The surface that this nanobody covers on thioredoxin from Bacillota combines a largely hydrophobic stretch of helix with neighboring strands and polar loops. All structures and statements about binding here come from computation, not experiment.

Target sequence: MLDDPGLIIIDFWAEWCQPCKMMAPVFAELNGEEDKVKFCKVNVDEQPNLASMFGIDSIPTLAVVQDRHTLTGMVGVHDKADIKAMLEKCKA

Starting nanobody: QVQLQESGGGLVQAGGSLRLSCAASGNTDSIVFMGWYRQAPGKEREFVAGIGFDIIGYADSVKGRFTISRDNAKNTVYLQMNSLKPEDTAVYYCAAFDYDNERLYWGQGTQVTVSS

Modelled complex:
Amino acid sequence: MLDDPGLIIIDFWAEWCQPCKMMAPVFAELNGEEDKVKFCKVNVDEQPNLASMFGIDSIPTLAVVQDRHTLTGMVGVHDKADIKAMLEKCKA
Amino acid sequence: QVQLQESGGGLVQAGGSLRLSCAASGNTDSIVFMGWYRQAPGKEREFVAGIGFDIIGYADSVKGRFTISRDNAKNTVYLQMNSLKPEDTAVYYCAAFDYDNERLYWGQGTQVTVSS
């Protein structure tokens, strides 16, 4: 279990989702820059029950978890600046 | 790299109770979800209950009868199964989702049989 993570961001996606694919390089780039943030991807076709538990009814969706609590989410395609701004707010 | 060990299955009369346990070992730092699935003969494996962070979910068929819980110190999840019905008869599998490998790990399963 995750007992010590600071901040986790979860990308809910699927292969048929072109907007998800547009966001994938941004997610990867942020992963390379944010050494205190853990980046998780959940394929909703492979893990439909996880998606359902998190209340995901559209994709792409980013969910942010800190200290085992779900803090916020972003629905739809967002650019690097938007995602980074959200992460900085969660760190404050 | 993650091993899941189930216990607590068995034979029980309808209306009775059982408590399943699943202990996770190995590289557990990346586990963000643990839960229970079941598979009855001739049916597909179906979700029963799961827990991830502060989120808990149940299949509709078990709501109000089954309770999932977690002991983080032991890396263990439990499934308390009350008011058991013959329809609950299945092999119950523990599952854990690992965000580093983006996959579910599965236990070997434990048989639960509810006789009428």
């Amino acid at each position: 279990m995750l007992d010590d993570p600071g901040l986790i961001i979860i990308d809910f996606w699927a292969e048929w989702c072109q907007p998800c694919k547009m966001m994938a390089p941004v997610f990867a780039e942020l992963n390379g820059e944010e050494d205190k943030v853990k980046f998780c991807k959940v394929n909703v076709d492979e893990q439909p029950n996880l998606a359902s538990m998190f209340g995901i009814d559209s994709i792409p969706t980013l969910a942010v978890v800190q200290d085992r609590h779900t803090l916020t989410g972003m629905v739809g395609v967002h650019d690097k600046a938007d995602i980074k701004a959200m992460l900085e707010k969660c760190k404050a | 790299q993650v091993q899941l060990q189930e216990s607590g299955g068995g034979l029980v009369q309808a209306g009775g109770s059982l408590r399943l346990s699943c202990a996770a070992s190995g590289n557990t730092d990346s586990i963000v979800f643990m839960g229970w699935y079941r598979q009855a003969p001739g049916k597909e494996r179906e979700f029963v209950a799961g827990i991830g962070f502060d989120i808990i979910g149940y299949a509709d068929s078990v709501k109000g009868r089954f309770t999932i819980s977690r002991d983080n110190a032991k890396n263990t999840v439990y499934l308390q199964m009350n008011s058991l019905k013959p329809e609950d008869t299945a092999v119950y599998y523990c599952a854990a989702f690992d965000y580093d490998n983006e996959r579910l790990y599965w236990g070997q399963g434990t048989q639960v049989t509810v006789s009428s």

Residues are numbered sequentially along each chain, not by an antibody scheme. At the outset, binder F33, F47, F53 and I55 cover the target's helical L50, M53 and F54, while CDR3 reaches target K38, C40, V42 and Q47. Each candidate carries substitutions in the parent sequence, the best nanobody so far.

## Candidate 1: CDR1 and CDR3

M34->V/F97->L is expected to leave affinity about the same. Binder F97 lies against target V42, Q47 and L50, whereas the smaller leucine only grazes V42 and L50. Binder V34 meets target M1 and L2, where the methionine had no steady contact. Loss and gain may cancel, and the parent sequence stays.

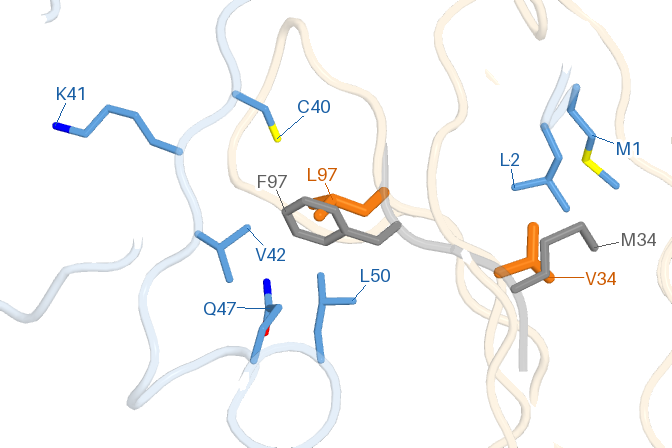
M34->V/F97->L near target M1, L2, V42, Q47 and L50, with old side chains gray, new ones orange and target residues blue. The close-ups each come from a single predicted structure, whose polar contacts are dashed; some don't hold up in repeat predictions, and the text doesn't count them.

## Candidate 2: position 32

V32->I, in CDR1, is expected to enhance affinity. The valine has no steady target contact, but the longer isoleucine just reaches target L2, I8, I10 and C40, a suitably nonpolar group. Hydrogen bonds also appear from binder I31 and E102 to the backbones of target L2 and K41, respectively, so the benefit may be partly indirect. This becomes the parent sequence.

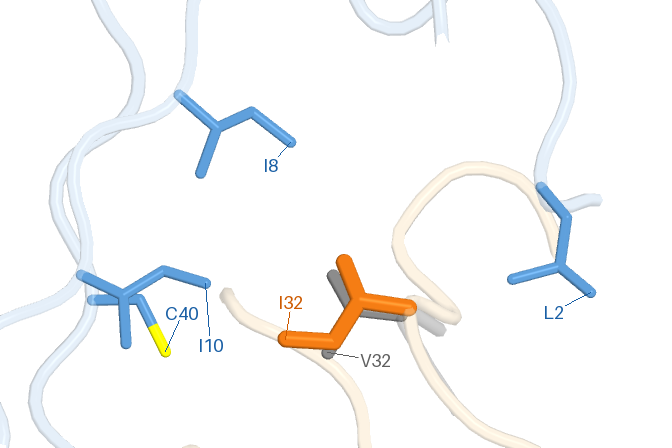
V32->I beside target L2, I8, I10 and C40.

## Candidate 3: position 104

With L104->R, in CDR3, expected affinity falls sharply. The leucine rests against target Q47, and the arginine variant cannot be placed reliably on the target. A long, charged side chain may be a poor replacement for this compact contact.

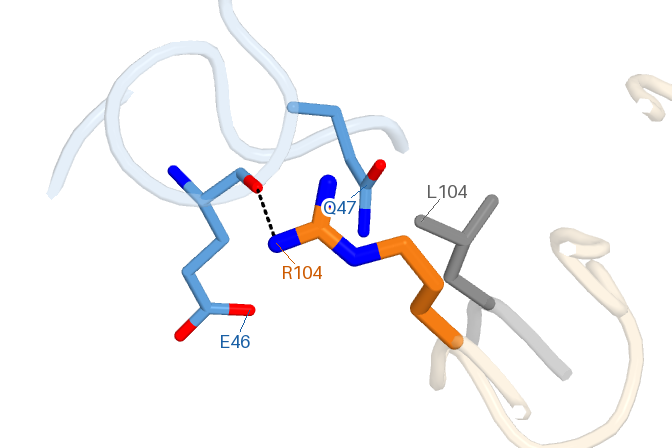
L104->R near target E46 and Q47.

## Candidate 4: positions 97 and 98

The CDR3 pair F97->R/D98->L is expected to enhance affinity. Binder F97 covers target C40, V42, Q47 and L50; arginine instead hydrogen-bonds to Q47 and the backbone of K41. Binder E102 exchanges its bond to that backbone for one to Q47. Neither residue at position 98 contacts the target steadily. This comparison cannot divide the credit, and both substitutions enter the parent sequence.

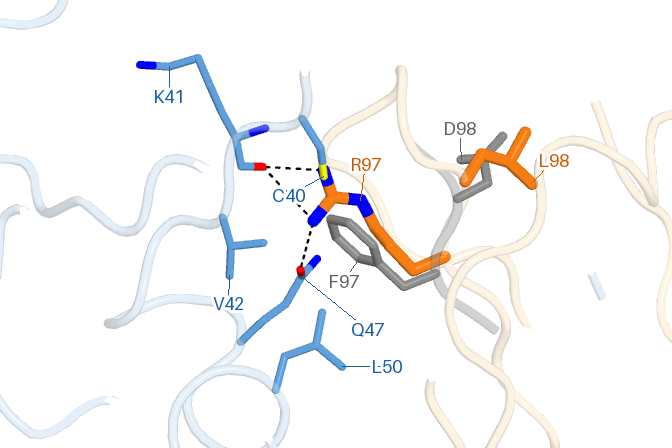
F97->R/D98->L with target C40, K41, V42, Q47 and L50.

## Candidate 5: position 99

Y99->R, in CDR3, is expected to reduce affinity greatly. The tyrosine lies against target K38, and with arginine no dependable complex emerges. An aromatic ring suits the hydrocarbon stem of a lysine, whereas another positive charge plausibly repels its tip.

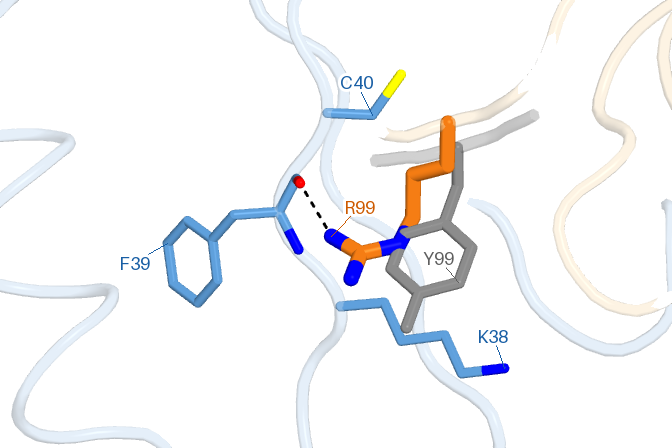
Y99->R near target K38, F39 and C40.

## Candidate 6: CDR2 and CDR3

For G57->W/R103->N, the expectation is reduced affinity. Tryptophan extends the glycine's faint contact with target M53 into fuller contact with S52 and M53, while either residue at binder position 103 only brushes target Q47. However, binder D54 loses its backbone hydrogen bond to target R68 and its packing against H69. The bulky ring may displace CDR2, though either substitution could be responsible.

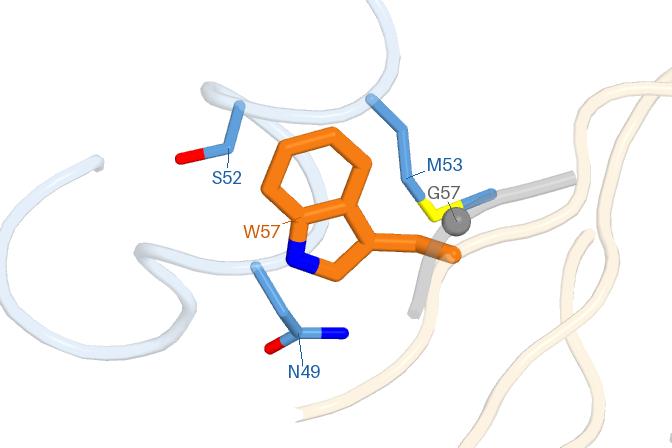
G57->W beside target N49, S52 and M53.

## Candidate 7: positions 56 and 102

I56->P/E102->L is expected to reduce affinity severely. In the parent sequence, CDR2's I56 skims target M53, while CDR3's E102 lies against target K41 and bonds through its backbone to Q47. The variant has no reliable placement. Proline may distort CDR2, and leucine removes a negative charge beside a lysine, but the effects cannot be separated.

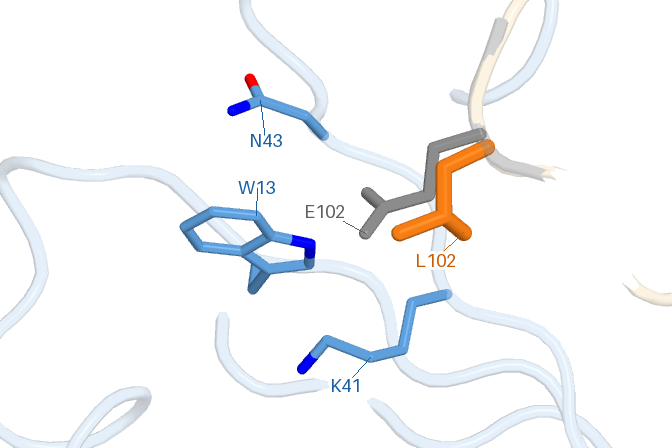
E102->L laid onto the parent sequence's pose, near target W13, K41 and N43.

## Candidate 8: position 99

A large drop in affinity is expected from Y99->N. The tyrosine's contact with target K38 again gives way to an uncertain complex. Because asparagine is neutral, charge repulsion cannot explain both replacements; loss of the broad aromatic ring is the likelier common cause.

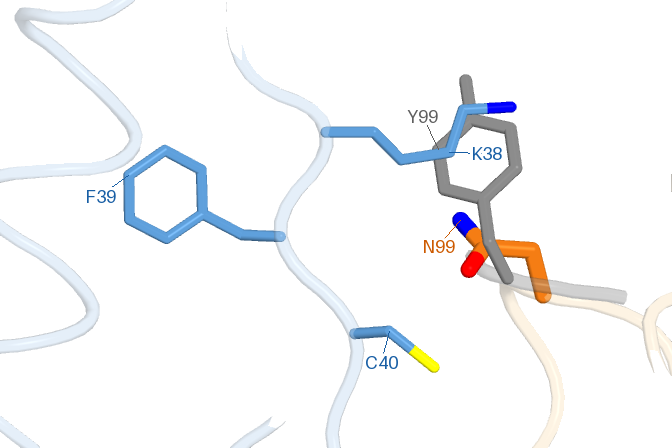
Y99->N near target K38, F39 and C40.

## Candidate 9: position 97

The reversion R97->F is expected to leave affinity essentially unchanged. Hydrogen bonds to target K41 and Q47 give way to packing against C40, V42, Q47 and L50, so this site apparently accepts either chemistry. Since binder L98 is still present, the result points to D98->L as the source of candidate 4's gain, although no direct contact explains it. The parent sequence keeps R97.

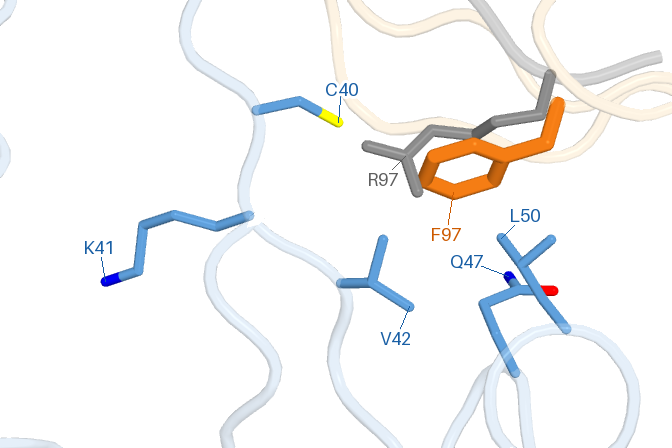
R97->F with target C40, K41, V42, Q47 and L50.

## Candidate 10: position 57

With G57->L, in CDR2, expected affinity holds steady. Leucine reaches target N49 and M53, where glycine hardly meets M53, but binder D54 stops packing against target H69. There seems to be room for a medium side chain without net benefit, and the glycine stays.

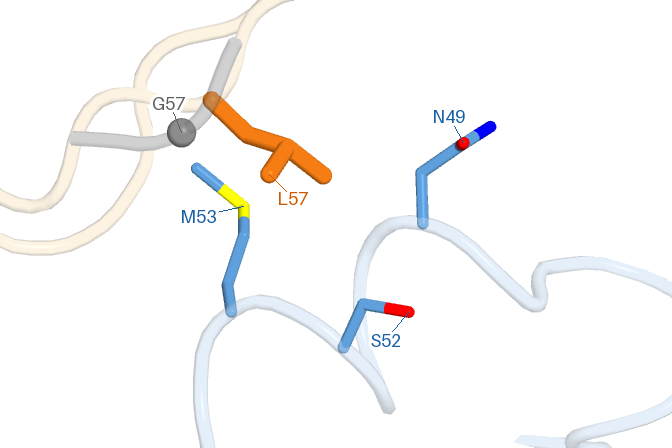
G57->L beside target N49, S52 and M53.

## Candidate 11: position 54

D54->E, in CDR2, is expected to make little difference to affinity. Glutamate keeps the aspartate's backbone hydrogen bond to target R68 and its packing against R68 and H69, but loses the hydrogen bond to H69. That bond therefore appears dispensable. D54 remains in the parent sequence.

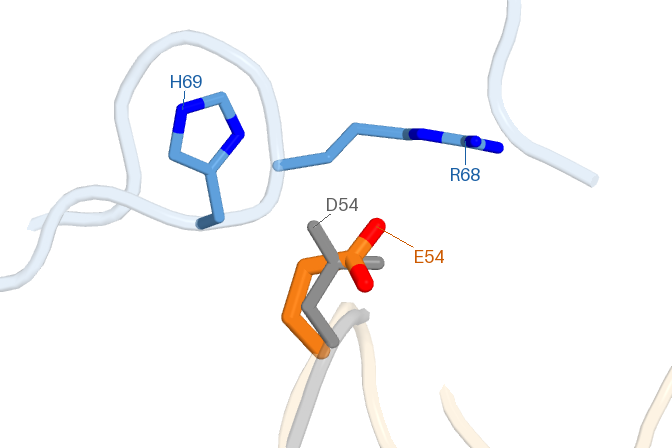
D54->E beside target R68 and H69.

## Candidate 12: position 31

No appreciable change in affinity is expected for I31->V, in CDR1. The shorter valine gives up contact with target M1 but keeps the backbone hydrogen bond to L2, suggesting that the side-chain contact adds little. The substitution is not carried forward.

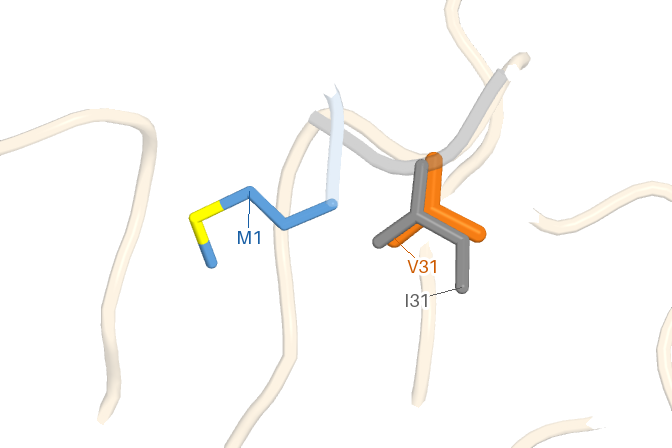
I31->V next to target M1.

## Candidate 13: CDR1 and CDR2

F33->Q/I55->H is expected to reduce affinity substantially. Binder F33 covers target L50 and M53, but glutamine retains only L50. Histidine keeps the isoleucine's contacts with target M53 and F54 and adds a hydrogen bond to the M53 backbone. Both substitutions bring polar groups onto a hydrophobic helix face, which probably costs more than the bond returns, though their separate shares are unknown.

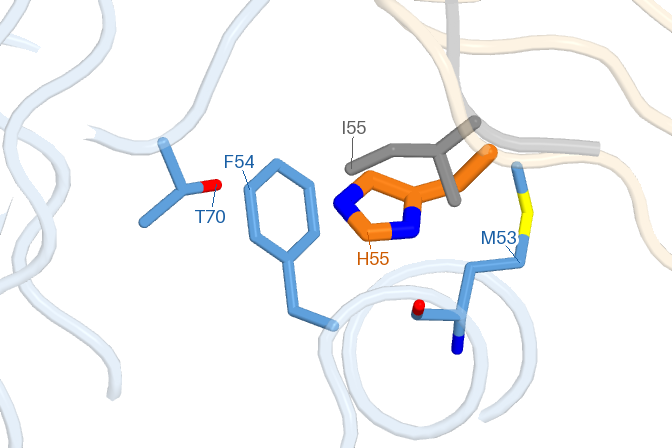
I55->H beside target M53, F54 and T70.

## Candidate 14: position 54

Expected affinity drops steeply with D54->F. The ring still touches target R68 and H69, but the aspartate's hydrogen bonds to both are gone, and CDR1 loses its backbone bonds to target M1 and L2. Since glutamate is tolerated, this site probably prefers an acidic residue that preserves the backbone bond to R68.

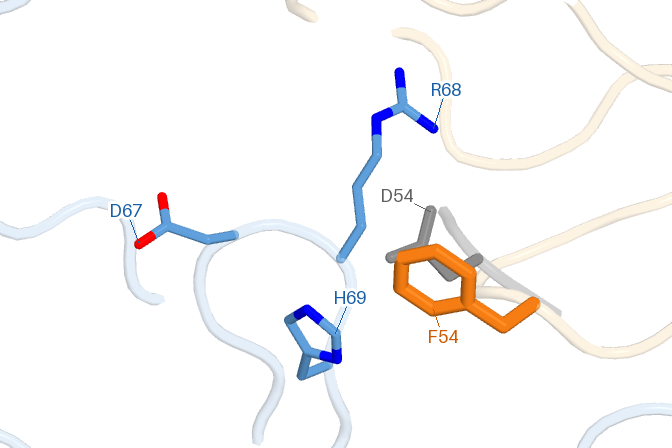
D54->F beside target D67, R68 and H69.

## Candidate 15: positions 32 and 99

Together, I32->L/Y99->F is expected to reduce affinity. At binder position 32, light contacts shift from target L2, I8 and C40 to I10 and C40. Phenylalanine lies against target K38 just as tyrosine does. The altered branching or the missing hydroxyl could matter, but these similar contacts do not settle the cause.

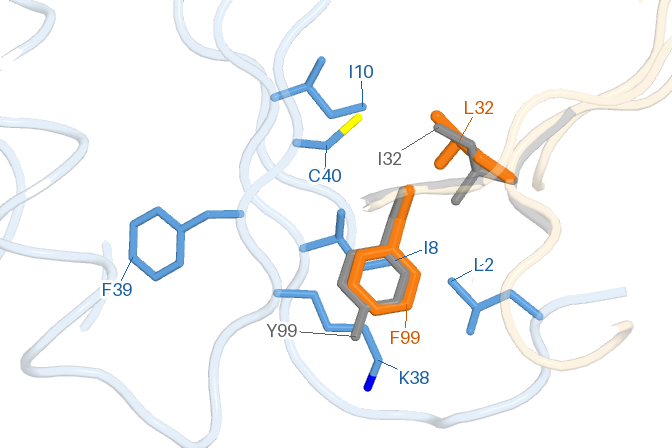
I32->L/Y99->F with target L2, I8, I10, K38 and C40.

## Candidate 16: position 52

G52->A, in CDR2, is expected to enhance affinity. Glycine is only marginally in touch with target M53, whereas alanine sits against target F54. The added methyl group probably fills a small hydrophobic gap and may also stiffen the loop. Although binder D54 loses its packing against target H69, this becomes the parent sequence.

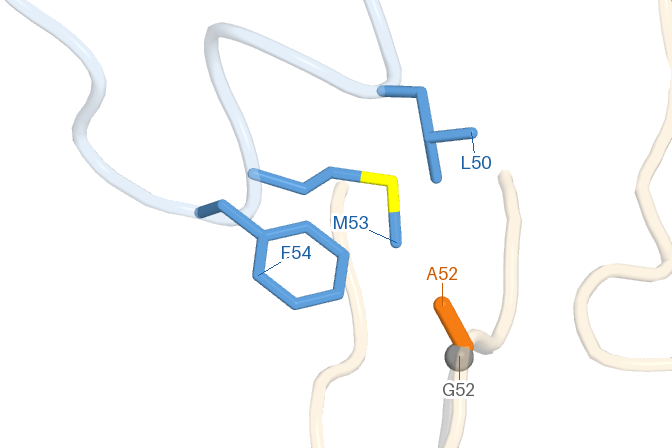
G52->A beside target L50, M53 and F54.

## Candidate 17: position 53

For F53->R, in CDR2, a major reduction in affinity is expected. The phenylalanine nestles among target I8, F54, V65 and R68, while the arginine variant finds no trustworthy binding position. A positive charge is presumably unwelcome in this mostly nonpolar site, especially beside target R68.

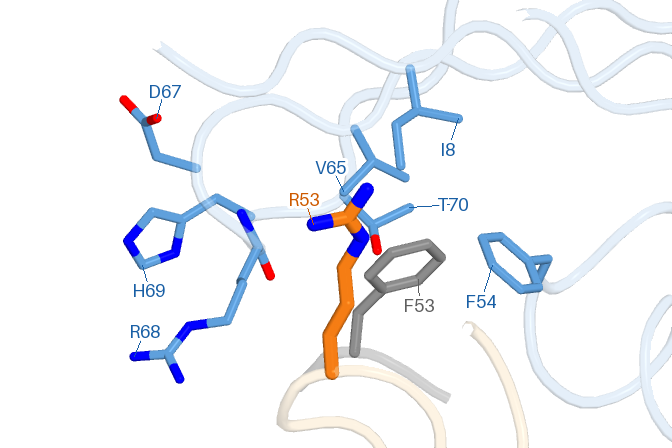
F53->R laid onto the parent sequence's pose, near target I8, F54, V65 and R68.

## The resulting design

Candidate 16 is the best overall. It carries V32->I/G52->A/F97->R/D98->L, has a confidently modelled interface, and is expected to bind far more strongly than the starting nanobody.

Final nanobody: QVQLQESGGGLVQAGGSLRLSCAASGNTDSIIFMGWYRQAPGKEREFVAGIAFDIIGYADSVKGRFTISRDNAKNTVYLQMNSLKPEDTAVYYCAARLYDNERLYWGQGTQVTVSS

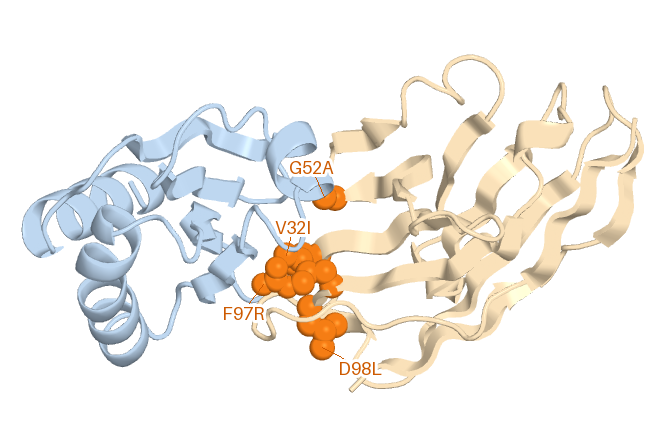
The final complex, with the target pale blue, the binder pale orange and side chains that differ from the start as orange spheres.

## What the target wants from a binder

The predictions favor hydrophobic cover for target L50, M53 and F54, supplied by binder F33, A52 and I55, with binder F53 extending it to target I8 and V65. Small nonpolar additions, isoleucine at binder position 32 and alanine at 52, are favored, whereas extra bulk at 57 shows no benefit.

Along the target's strands and Q47 loop, the predictions favor binder Y99 against K38 and L104 against Q47. Binder E102 lies beside target K41 and hydrogen-bonds to W13 and Q47, though it is never varied alone. Position 97 accepts arginine or phenylalanine, and leucine appears preferable to aspartate at 98. Binder position 54 does better with an acidic residue than with phenylalanine, even though it has no steady contact in the final model.

The substitutions to avoid, on these predictions, are arginine at binder positions 53, 99 or 104, asparagine at 99, and polar replacements at 33 and 55 together. Proline at 56 combined with leucine at 102 is also strongly disfavored.